The starting design is a 124-residue nanobody modelled against a mostly helical face of Streptococcus small ribosomal subunit protein uS15. All structures and binding changes here come from computation, not from laboratory measurement.

Target sequence: MAISKEKKNEIMAQYARHEGDTGSVEVQVAVLTWEINHLNDHIKQHKKDHATYRGLMKKIGRRRNLLAYLRRTDVNRYRELIHSLGLRR

Starting nanobody: QVQLQESGGGLVQPGGSLRLSCAASGFTFSSYDMSWVRQAPGEGREWVSGINSVTGYTDYADSVKGRFTIARDNVKNTLYLLMDSLKSDDTAVYYCAKAKRALGWYPESNYDSWGQGTQVTVSS

The two are predicted to dock like this:
């Protein structure tokens, strides 16, 4: 299930580092986190949807890579982001 | 016109319980982090608890951890604070607060809308 344009814009506004920010790690990770949680709920309802499961795994990998990058380049931003979203490690 | 209206406060004995509610309108409730903040007589405001809009992650001040539970109902646009094992130190006006942005719950400046508050009094 794809995130709606309206929901994506709302999340981007909450996590933007500056006006117009659509691409920072914070924005990307927040959008991915919503999508991951939504896809997990979908898979619970549709256990045979293997294409959705593969998409979920790609998003989890992308979020992990973005977080690893942020941790290496700006540990304070990393800590604030994972605390805000309730993500550990 | 953001509106937050708290209810559920009252007088309770030590060890008692209360459930506070905050009815929200005028904004997309499900899109914003929300917090409870309290103010005891003669003191500054103290952050009590917050809940994240994306993940539902919750956090609590050490003084209430294990005794209070924050919850949100995005269908009813209502924020809750379930308070158990109340102590006299919990006596305060409790405010519902809407965050401007998702990062940084603790600074008072992160909140742009506040309710009028509901009084909680814990007395022996």
């Amino acid at each position: 299930m794809a995130i709606s344009k309206e929901k994506k814009n709302e999340i981007m506004a909450q996590y933007a580092r500056h006006e117009g920010d659509t691409g920072s790690v914070e924005v990307q990770v927040a959008v991915l986190t919503w999508e991951i949680n939504h896809l997990n709920d979908h898979i619970k309802q549709h256990k045979k949807d293997h294409a959705t499961y593969r998409g979920l795994m790609k998003k989890i990998g992308r979020r992990r890579n973005l977080l690893a990058y942020l941790r290496r380049t700006d540990v304070n931003r990393y800590r604030e982001l994972i605390h805000s979203l309730g993500l550990r490690r | 016109q953001v509106q937050l209206q708290e209810s559920g406060g009252g007088l309770v004995q030590p060890g008692g319980s209360l459930r506070l509610s905050c009815a929200a309108s005028g904004f997309t409730f499900s899109s914003y982090d929300m917090s409870w903040v309290r103010q005891a007589p003669g003191e500054g405001r103290e952050w009590v608890s917050g809940i994240n809009s994306v993940t539902g992650y919750t956090d609590y001040a050490d003084s209430v951890k294990g005794r209070f539970t924050i919850a949100r109902d995005n269908v009813k646009n209502t924020l809750y604070l379930l308070m158990d094992s109340l102590k006299s130190d919990d006596t305060a006006v409790y405010y519902c607060a809407k965050a401007k942005r998702a990062l940084g719950w603790y600074p008072e400046s992160n909140y742009d809308s506040w309710g009028q508050g509901t009084q909680v009094t814990v007395s022996s």

Residues are numbered sequentially along each chain, not by an antibody scheme, and all mutations are in the binder. In CDR1, S31 hydrogen-bonds to target E10 and Y32 rests on target Q14. In CDR2, V54 nestles among target I11, T33, W34 and L85, while N52, T55, Y57 and D59 meet the target stretch from H83 to R88. In CDR3, R101, A102 and L103 gather around target Q14, Y15, A16, E80 and S84.

True or false: relative to the starting design, V54L with Y57G would favor binding?

False; predicted binding is about the same, so the starting design stays. Leucine keeps target W34 but trades I11, T33 and L85 for Y15 and A30. Glycine gives up the tyrosine's contacts with target L85, G86 and R88. New contacts elsewhere, such as binder L103 against target E26, may offset the losses.

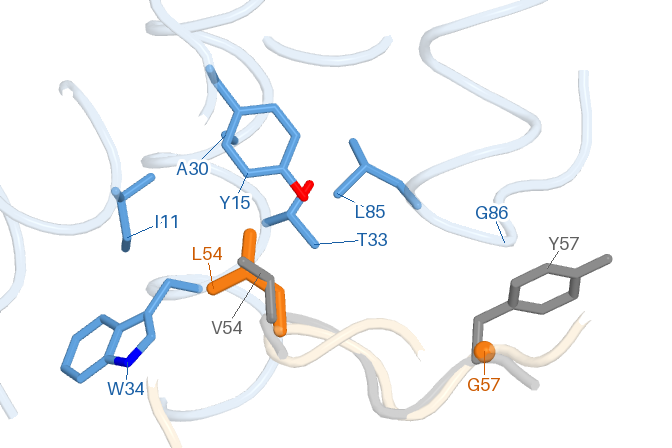
V54L and Y57G near target Y15, W34 and L85, with old side chains gray, new ones orange and target residues blue. Throughout, dashed lines are the polar contacts of just the one model drawn; the text follows the consensus of the predictions, so the two can differ.

How does A102S with W105R look for binding?

Promising: predicted binding improves, and this mutant becomes the best design so far. Serine keeps alanine's contacts with target Q14, Y15 and S84, and its hydroxyl adds a hydrogen bond to Q14. Binder W105 has no lasting contact, whereas arginine grazes target E80 and H83, where its positive charge may suit the glutamate. Either mutation could be responsible, and both carry forward.

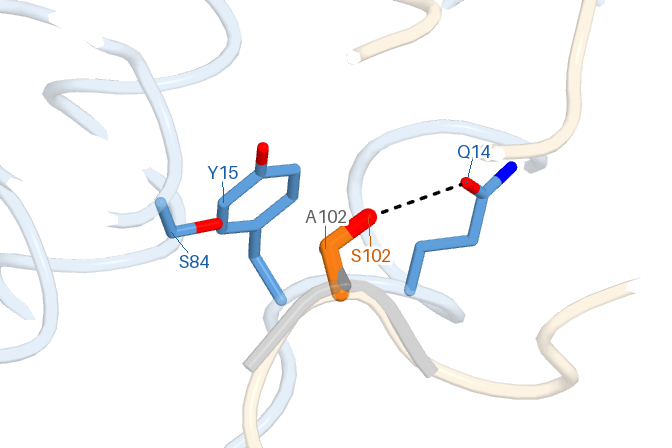
A102S beside target Q14, Y15 and S84.

Does S31W make this binder stickier to the target?

No, it is predicted to be far less sticky. Serine lies against target E10 and hydrogen-bonds to it, while the mutant cannot be placed reliably on the target. A bulky indole is probably a poor substitute for a small hydroxyl beside that carboxylate.

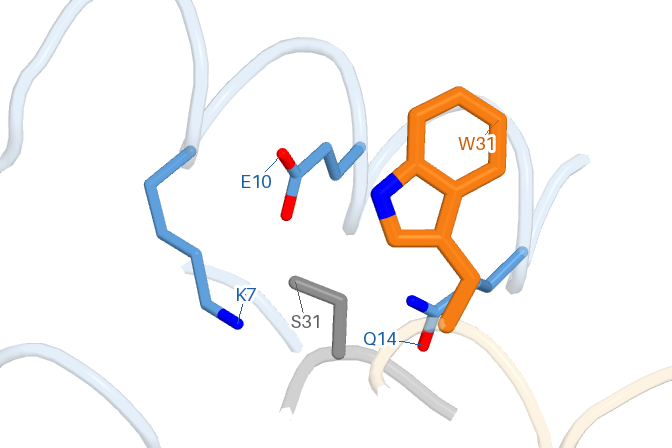
S31W with target K7, E10 and Q14.

Should N52S go into the affinity-maturation round?

No; it seems to undermine predicted binding severely. Asparagine links two parts of the target by hydrogen-bonding to Y15 and the backbone of S84. No dependable binding arrangement emerges with serine, which is polar too but may be too short to bridge them.

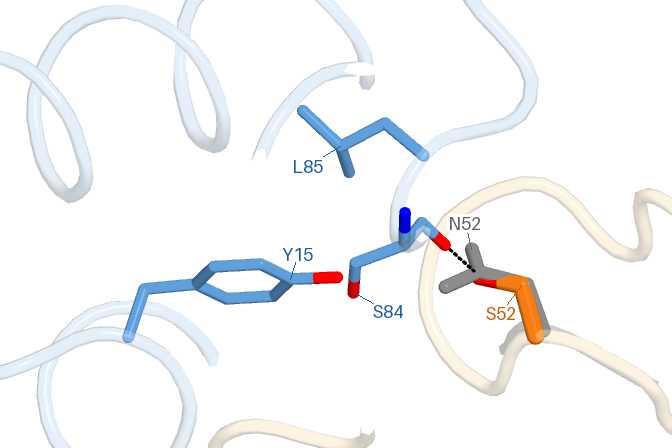
N52S with target Y15, S84 and L85.

True or false: relative to the best design so far, N52Y would favor binding?

False; it is expected to disfavor binding strongly, and the mutant's position on the target is uncertain. Tyrosine can form hydrogen bonds, but its ring would hold the hydroxyl far from where asparagine meets target Y15 and S84. Together with the serine result, this suggests that the site needs the amide's particular geometry.

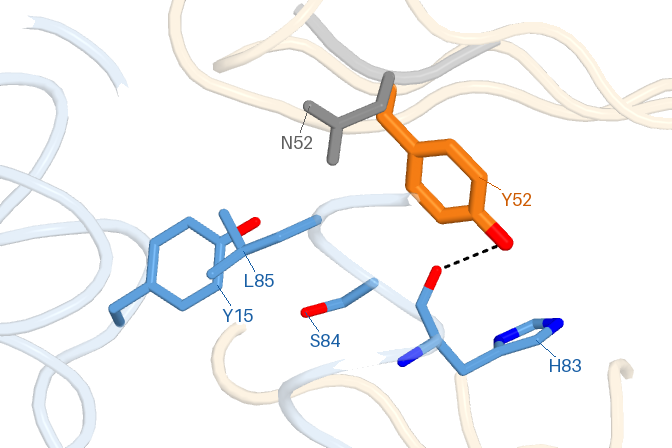
N52Y among target Y15, H83, S84 and L85.

How does D33P with Y57W look for binding?

Poor; modelled binding deteriorates sharply, leaving no trustworthy picture of the complex. Beforehand, binder D33 only brushes target Q14, and Y57 lies on target L85 and G86. Proline may distort CDR1, or tryptophan may be too large for its patch, but the pair does not separate these possibilities.

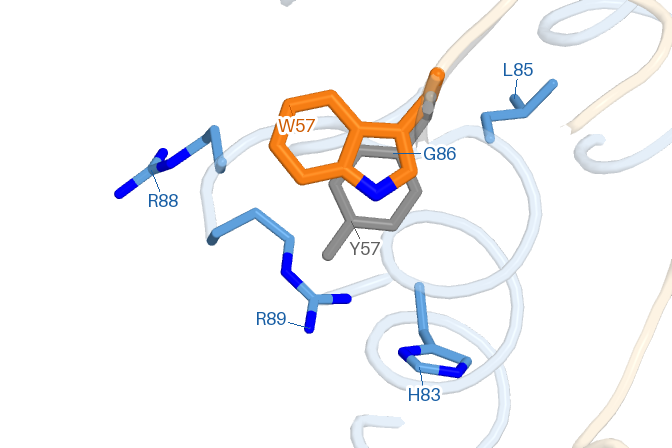
Y57W near target H83, L85, G86 and R88.

Does S102M make the nanobody stickier?

No, less sticky in the prediction. Methionine reaches target E80 and L81 and still touches Y15 and S84, but serine's hydrogen bonds to Q14 and S84 disappear. Binder Y32 and L103 lose contacts too. The longer side chain seems to unsettle its neighbours, at a cost that new bonds from binder D33 and S53 to target Q14 do not repay.

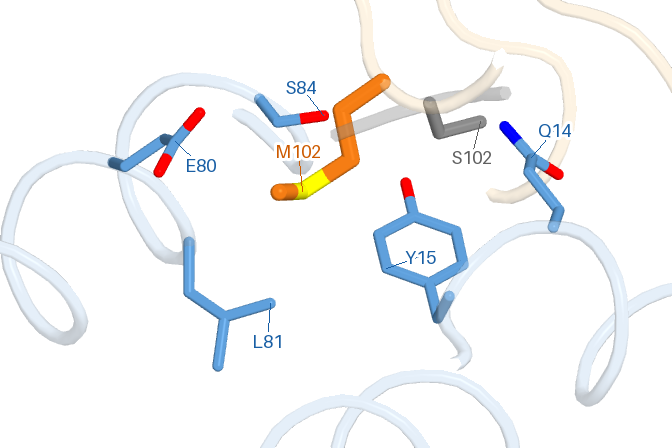
S102M among target Q14, Y15, E80, L81 and S84.

Should V54A be taken into affinity maturation?

No; computed binding falls steeply, and the mutant finds no convincing fit. Valine's branched side chain sits against target I11, T33, W34 and L85, a largely hydrophobic patch. Alanine probably leaves too much of that surface uncovered.

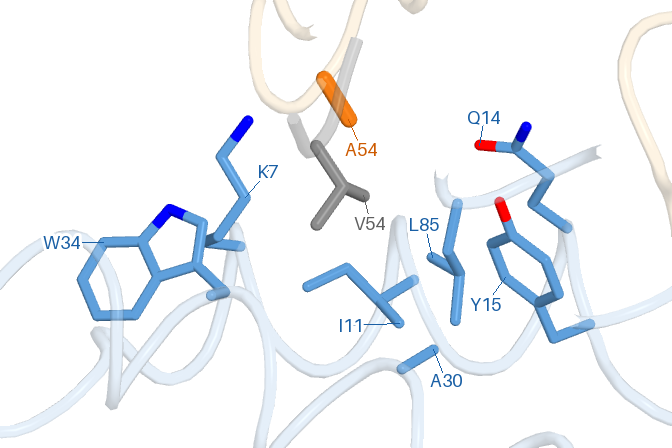
V54A with target I11, Y15, W34 and L85.

True or false: S102E would favor binding over the best design so far?

False; predicted binding is far weaker, with no reliable arrangement to inspect. Serine fits closely against target Q14 and Y15. Glutamate brings extra length and a negative charge near target E80, so crowding and repulsion are both plausible causes.

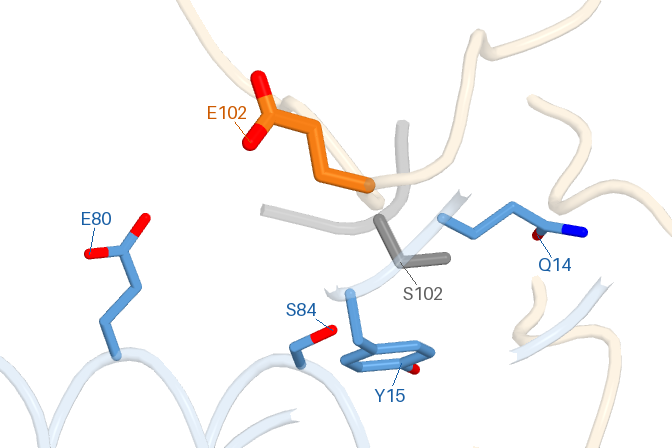
S102E laid onto the earlier design's pose, with target Q14, Y15, E80 and S84.

How does Y57H look for binding?

Promising: computed binding improves, and Y57H joins A102S and W105R in the best design so far. Histidine rests on target L85 and G86, just as tyrosine does in the preceding best design. A smaller polar ring may suit this spot where a target helix ends, but the contacts do not explain the gain.

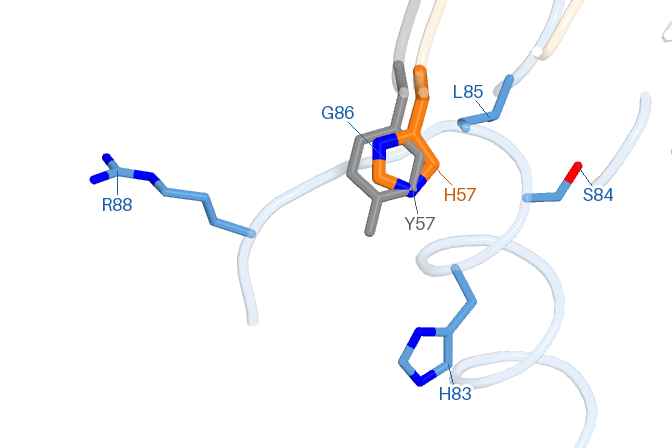
Y57H beside target H83, L85, G86 and R88.

Does Y32T make this binder stickier?

No, it is modelled as about equally sticky, and is not kept. Tyrosine leans on target Q14, which the shorter threonine hardly reaches, while binder S31 gains a hydrogen bond to target K7. Either the ring contributes little or the new bond makes up for it.

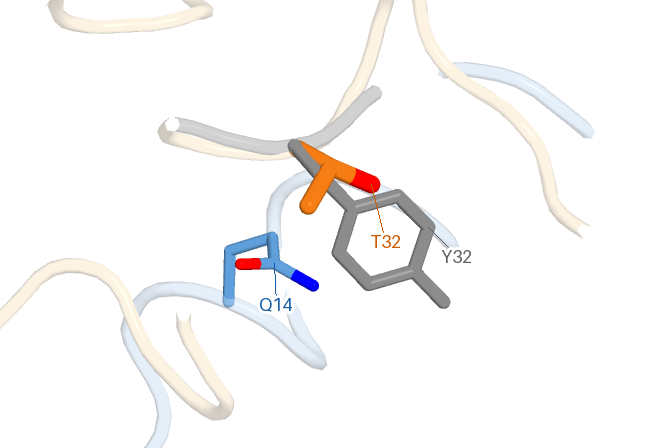
Y32T next to target Q14.

Should Y32L with G104N go into the affinity-maturation round?

Optional; predicted binding seems unaffected, and the best design so far stands. Leucine only skims target Q14, and binder S31 loses its hydrogen bond to target E10. Binder position 104 bonds to target E80 through its backbone both before and after, which may be why it accepts a new side chain.

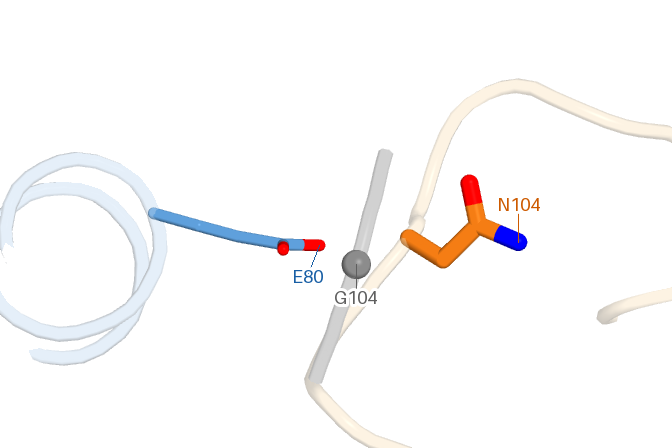
G104N next to target E80.

True or false: H57Y with S102N would favor binding to the target?

False; the pair is predicted to disfavor binding greatly. The restored tyrosine touches target G86 but not L85. Asparagine preserves serine's contacts with target Q14, Y15 and S84, though binder N52 loses a hydrogen bond to S84. Undoing Y57H probably accounts for some of the drop, and the share due to S102N is unknown.

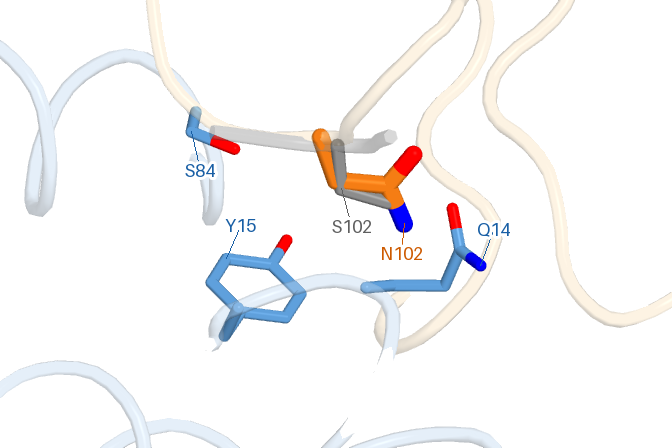
S102N with target Q14, Y15 and S84.

How does V54L with S102H look for binding?

Poor; binding deteriorates in the model. Leucine adds contacts with target Y15 and A30 and a backbone hydrogen bond to target N37. Histidine bonds to target S84 but no longer lies against Q14, while binder N52 loses a bond to S84 and binder L103 leaves target Y15. The larger residues may shift the fit, so added contacts need not mean better predicted binding.

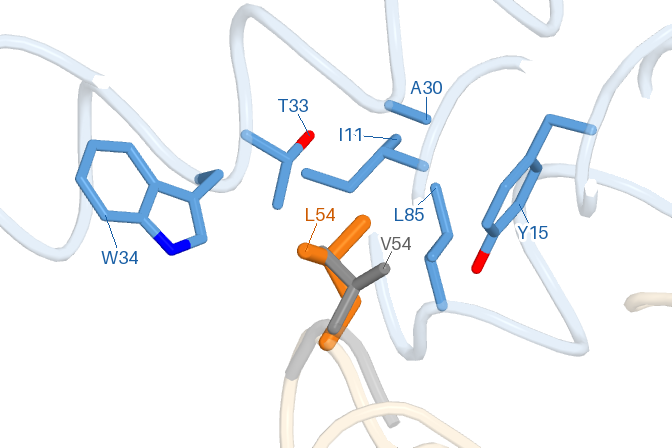
V54L among target I11, Y15, A30, W34 and L85.

Do T28V and S102G together make the binder stickier?

No, far less sticky by prediction, and the complex is too uncertain to read. Binder T28 has only a glancing contact with target E10, whereas S102 engages target Q14, Y15 and S84. Glycine could loosen CDR3 and leave a gap, although an effect of the valine cannot be excluded.

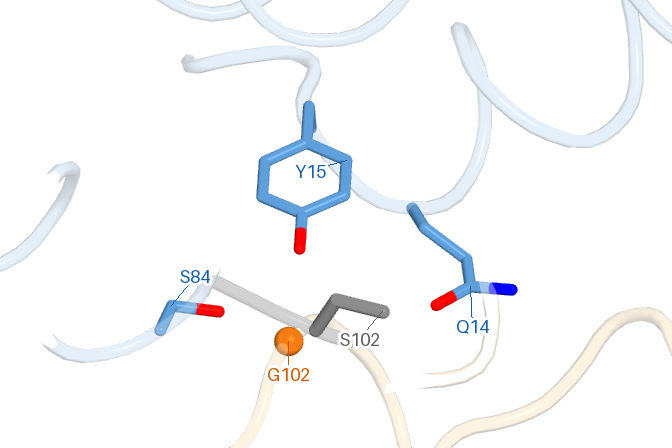
S102G beside target Q14, Y15 and S84.

Should S102M go into affinity maturation now that the binder carries H57?

No; here it seems to undermine computed binding heavily. Methionine keeps the backbone hydrogen bond with target Q14 and reaches L81, but loses the close fit against Q14 and the bond to S84. Once again binder Y32 leaves target Q14, and binder L103 leaves target Y15 and E26. The repetition supports the idea that bulk here displaces neighbours.

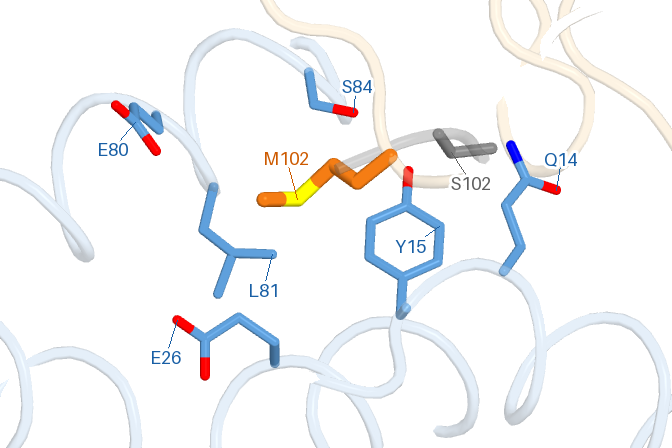
S102M with target Q14, Y15, E26, L81 and S84.

True or false: relative to the best design so far, T55M would favor binding?

False; binding is expected to be much weaker, and no credible placement is found. Threonine sits against target L85 and hydrogen-bonds to its backbone. Methionine is longer and lacks the hydroxyl, so it probably cannot do both jobs.

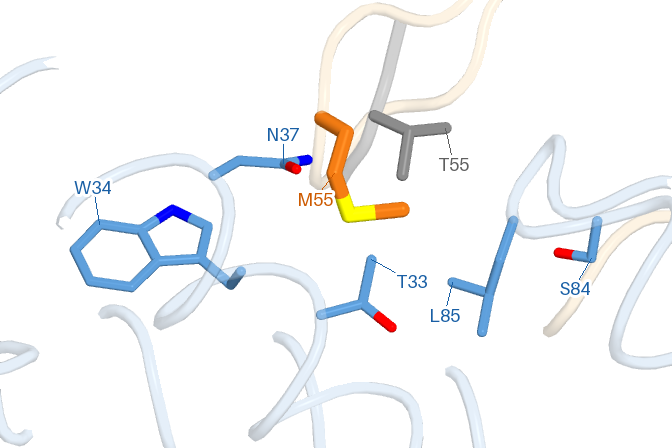
T55M near target W34, N37, S84 and L85.

How does N52I with S102L look for binding?

Poor; predicted binding drops a long way, and the mutant's contacts cannot be established. Both original residues are small and polar, and both meet target Y15 and S84. Isoleucine cannot make asparagine's side-chain hydrogen bonds and leucine may crowd CDR3, so either or both could be to blame.

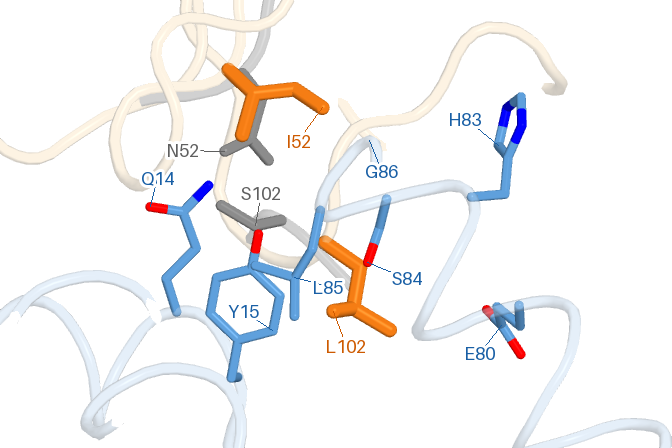
N52I and S102L around target Q14, Y15, S84 and L85.

Does S102G with L103M make this binder stickier to the target?

No, it is computed to be far less sticky, with no well-defined fit. Glycine removes the side chain lying against target Q14 and Y15, and flexible methionine replaces a leucine set among target Y15, E26, E80 and L81. Both mutants containing S102G fare badly, which casts suspicion on glycine, but neither tests it alone.

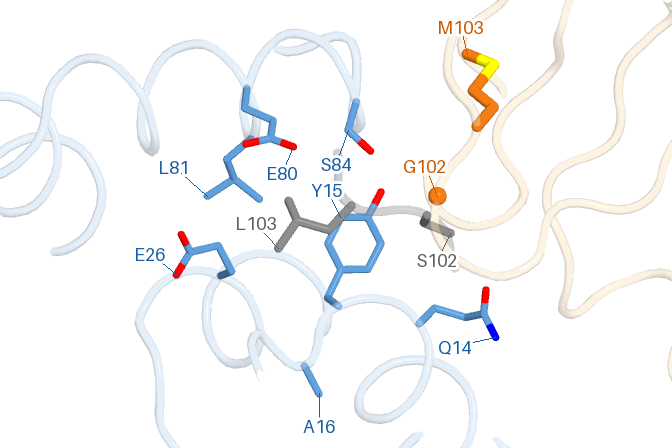
S102G and L103M laid onto the earlier design's pose, with target Q14, Y15, E26, E80 and L81.

The best design overall carries A102S, W105R and Y57H. Its predicted binding is far better than that of the starting design, and its interface is modelled with moderate confidence.

Final nanobody: QVQLQESGGGLVQPGGSLRLSCAASGFTFSSYDMSWVRQAPGEGREWVSGINSVTGHTDYADSVKGRFTIARDNVKNTLYLLMDSLKSDDTAVYYCAKAKRSLGRYPESNYDSWGQGTQVTVSS

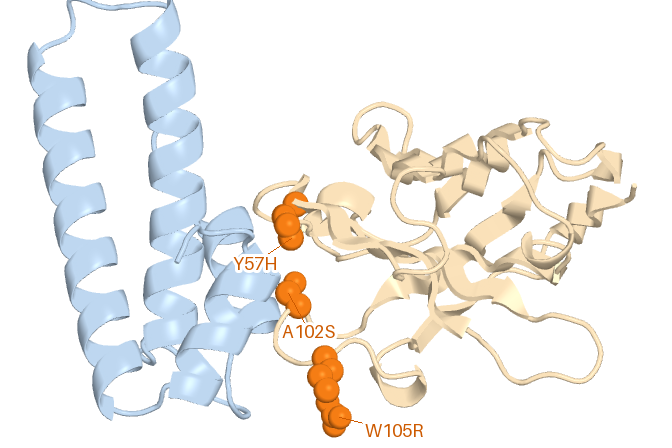
The whole final complex, with the target pale blue, the binder pale orange and side chains that differ from the start as orange spheres.

What, then, does this target want from a binder?

The predictions favor compact side chains fitted closely around target Q14, Y15, S84 and L85. In CDR2, that means asparagine at 52 to bridge target Y15 and S84, valine at 54 to cover hydrophobic target I11, W34 and L85, and threonine at 55 to bond to the L85 backbone. Histidine is preferred to tyrosine at 57. In CDR3, they favor a small residue at 102, with serine the best seen, though its gain is not separated from that of arginine at 105. Next to it, binder L103 lies among target Y15, E26, E80 and L81. In CDR1, serine at 31 suits target E10, while binder positions 32 and 104 tolerate the changes tried.

The predictions argue against tryptophan at binder position 31, replacing the amide at 52, shrinking 54, and methionine at 55. At 102 they disfavor long or acidic side chains, and probably glycine too, even where a larger residue reaches more of the target.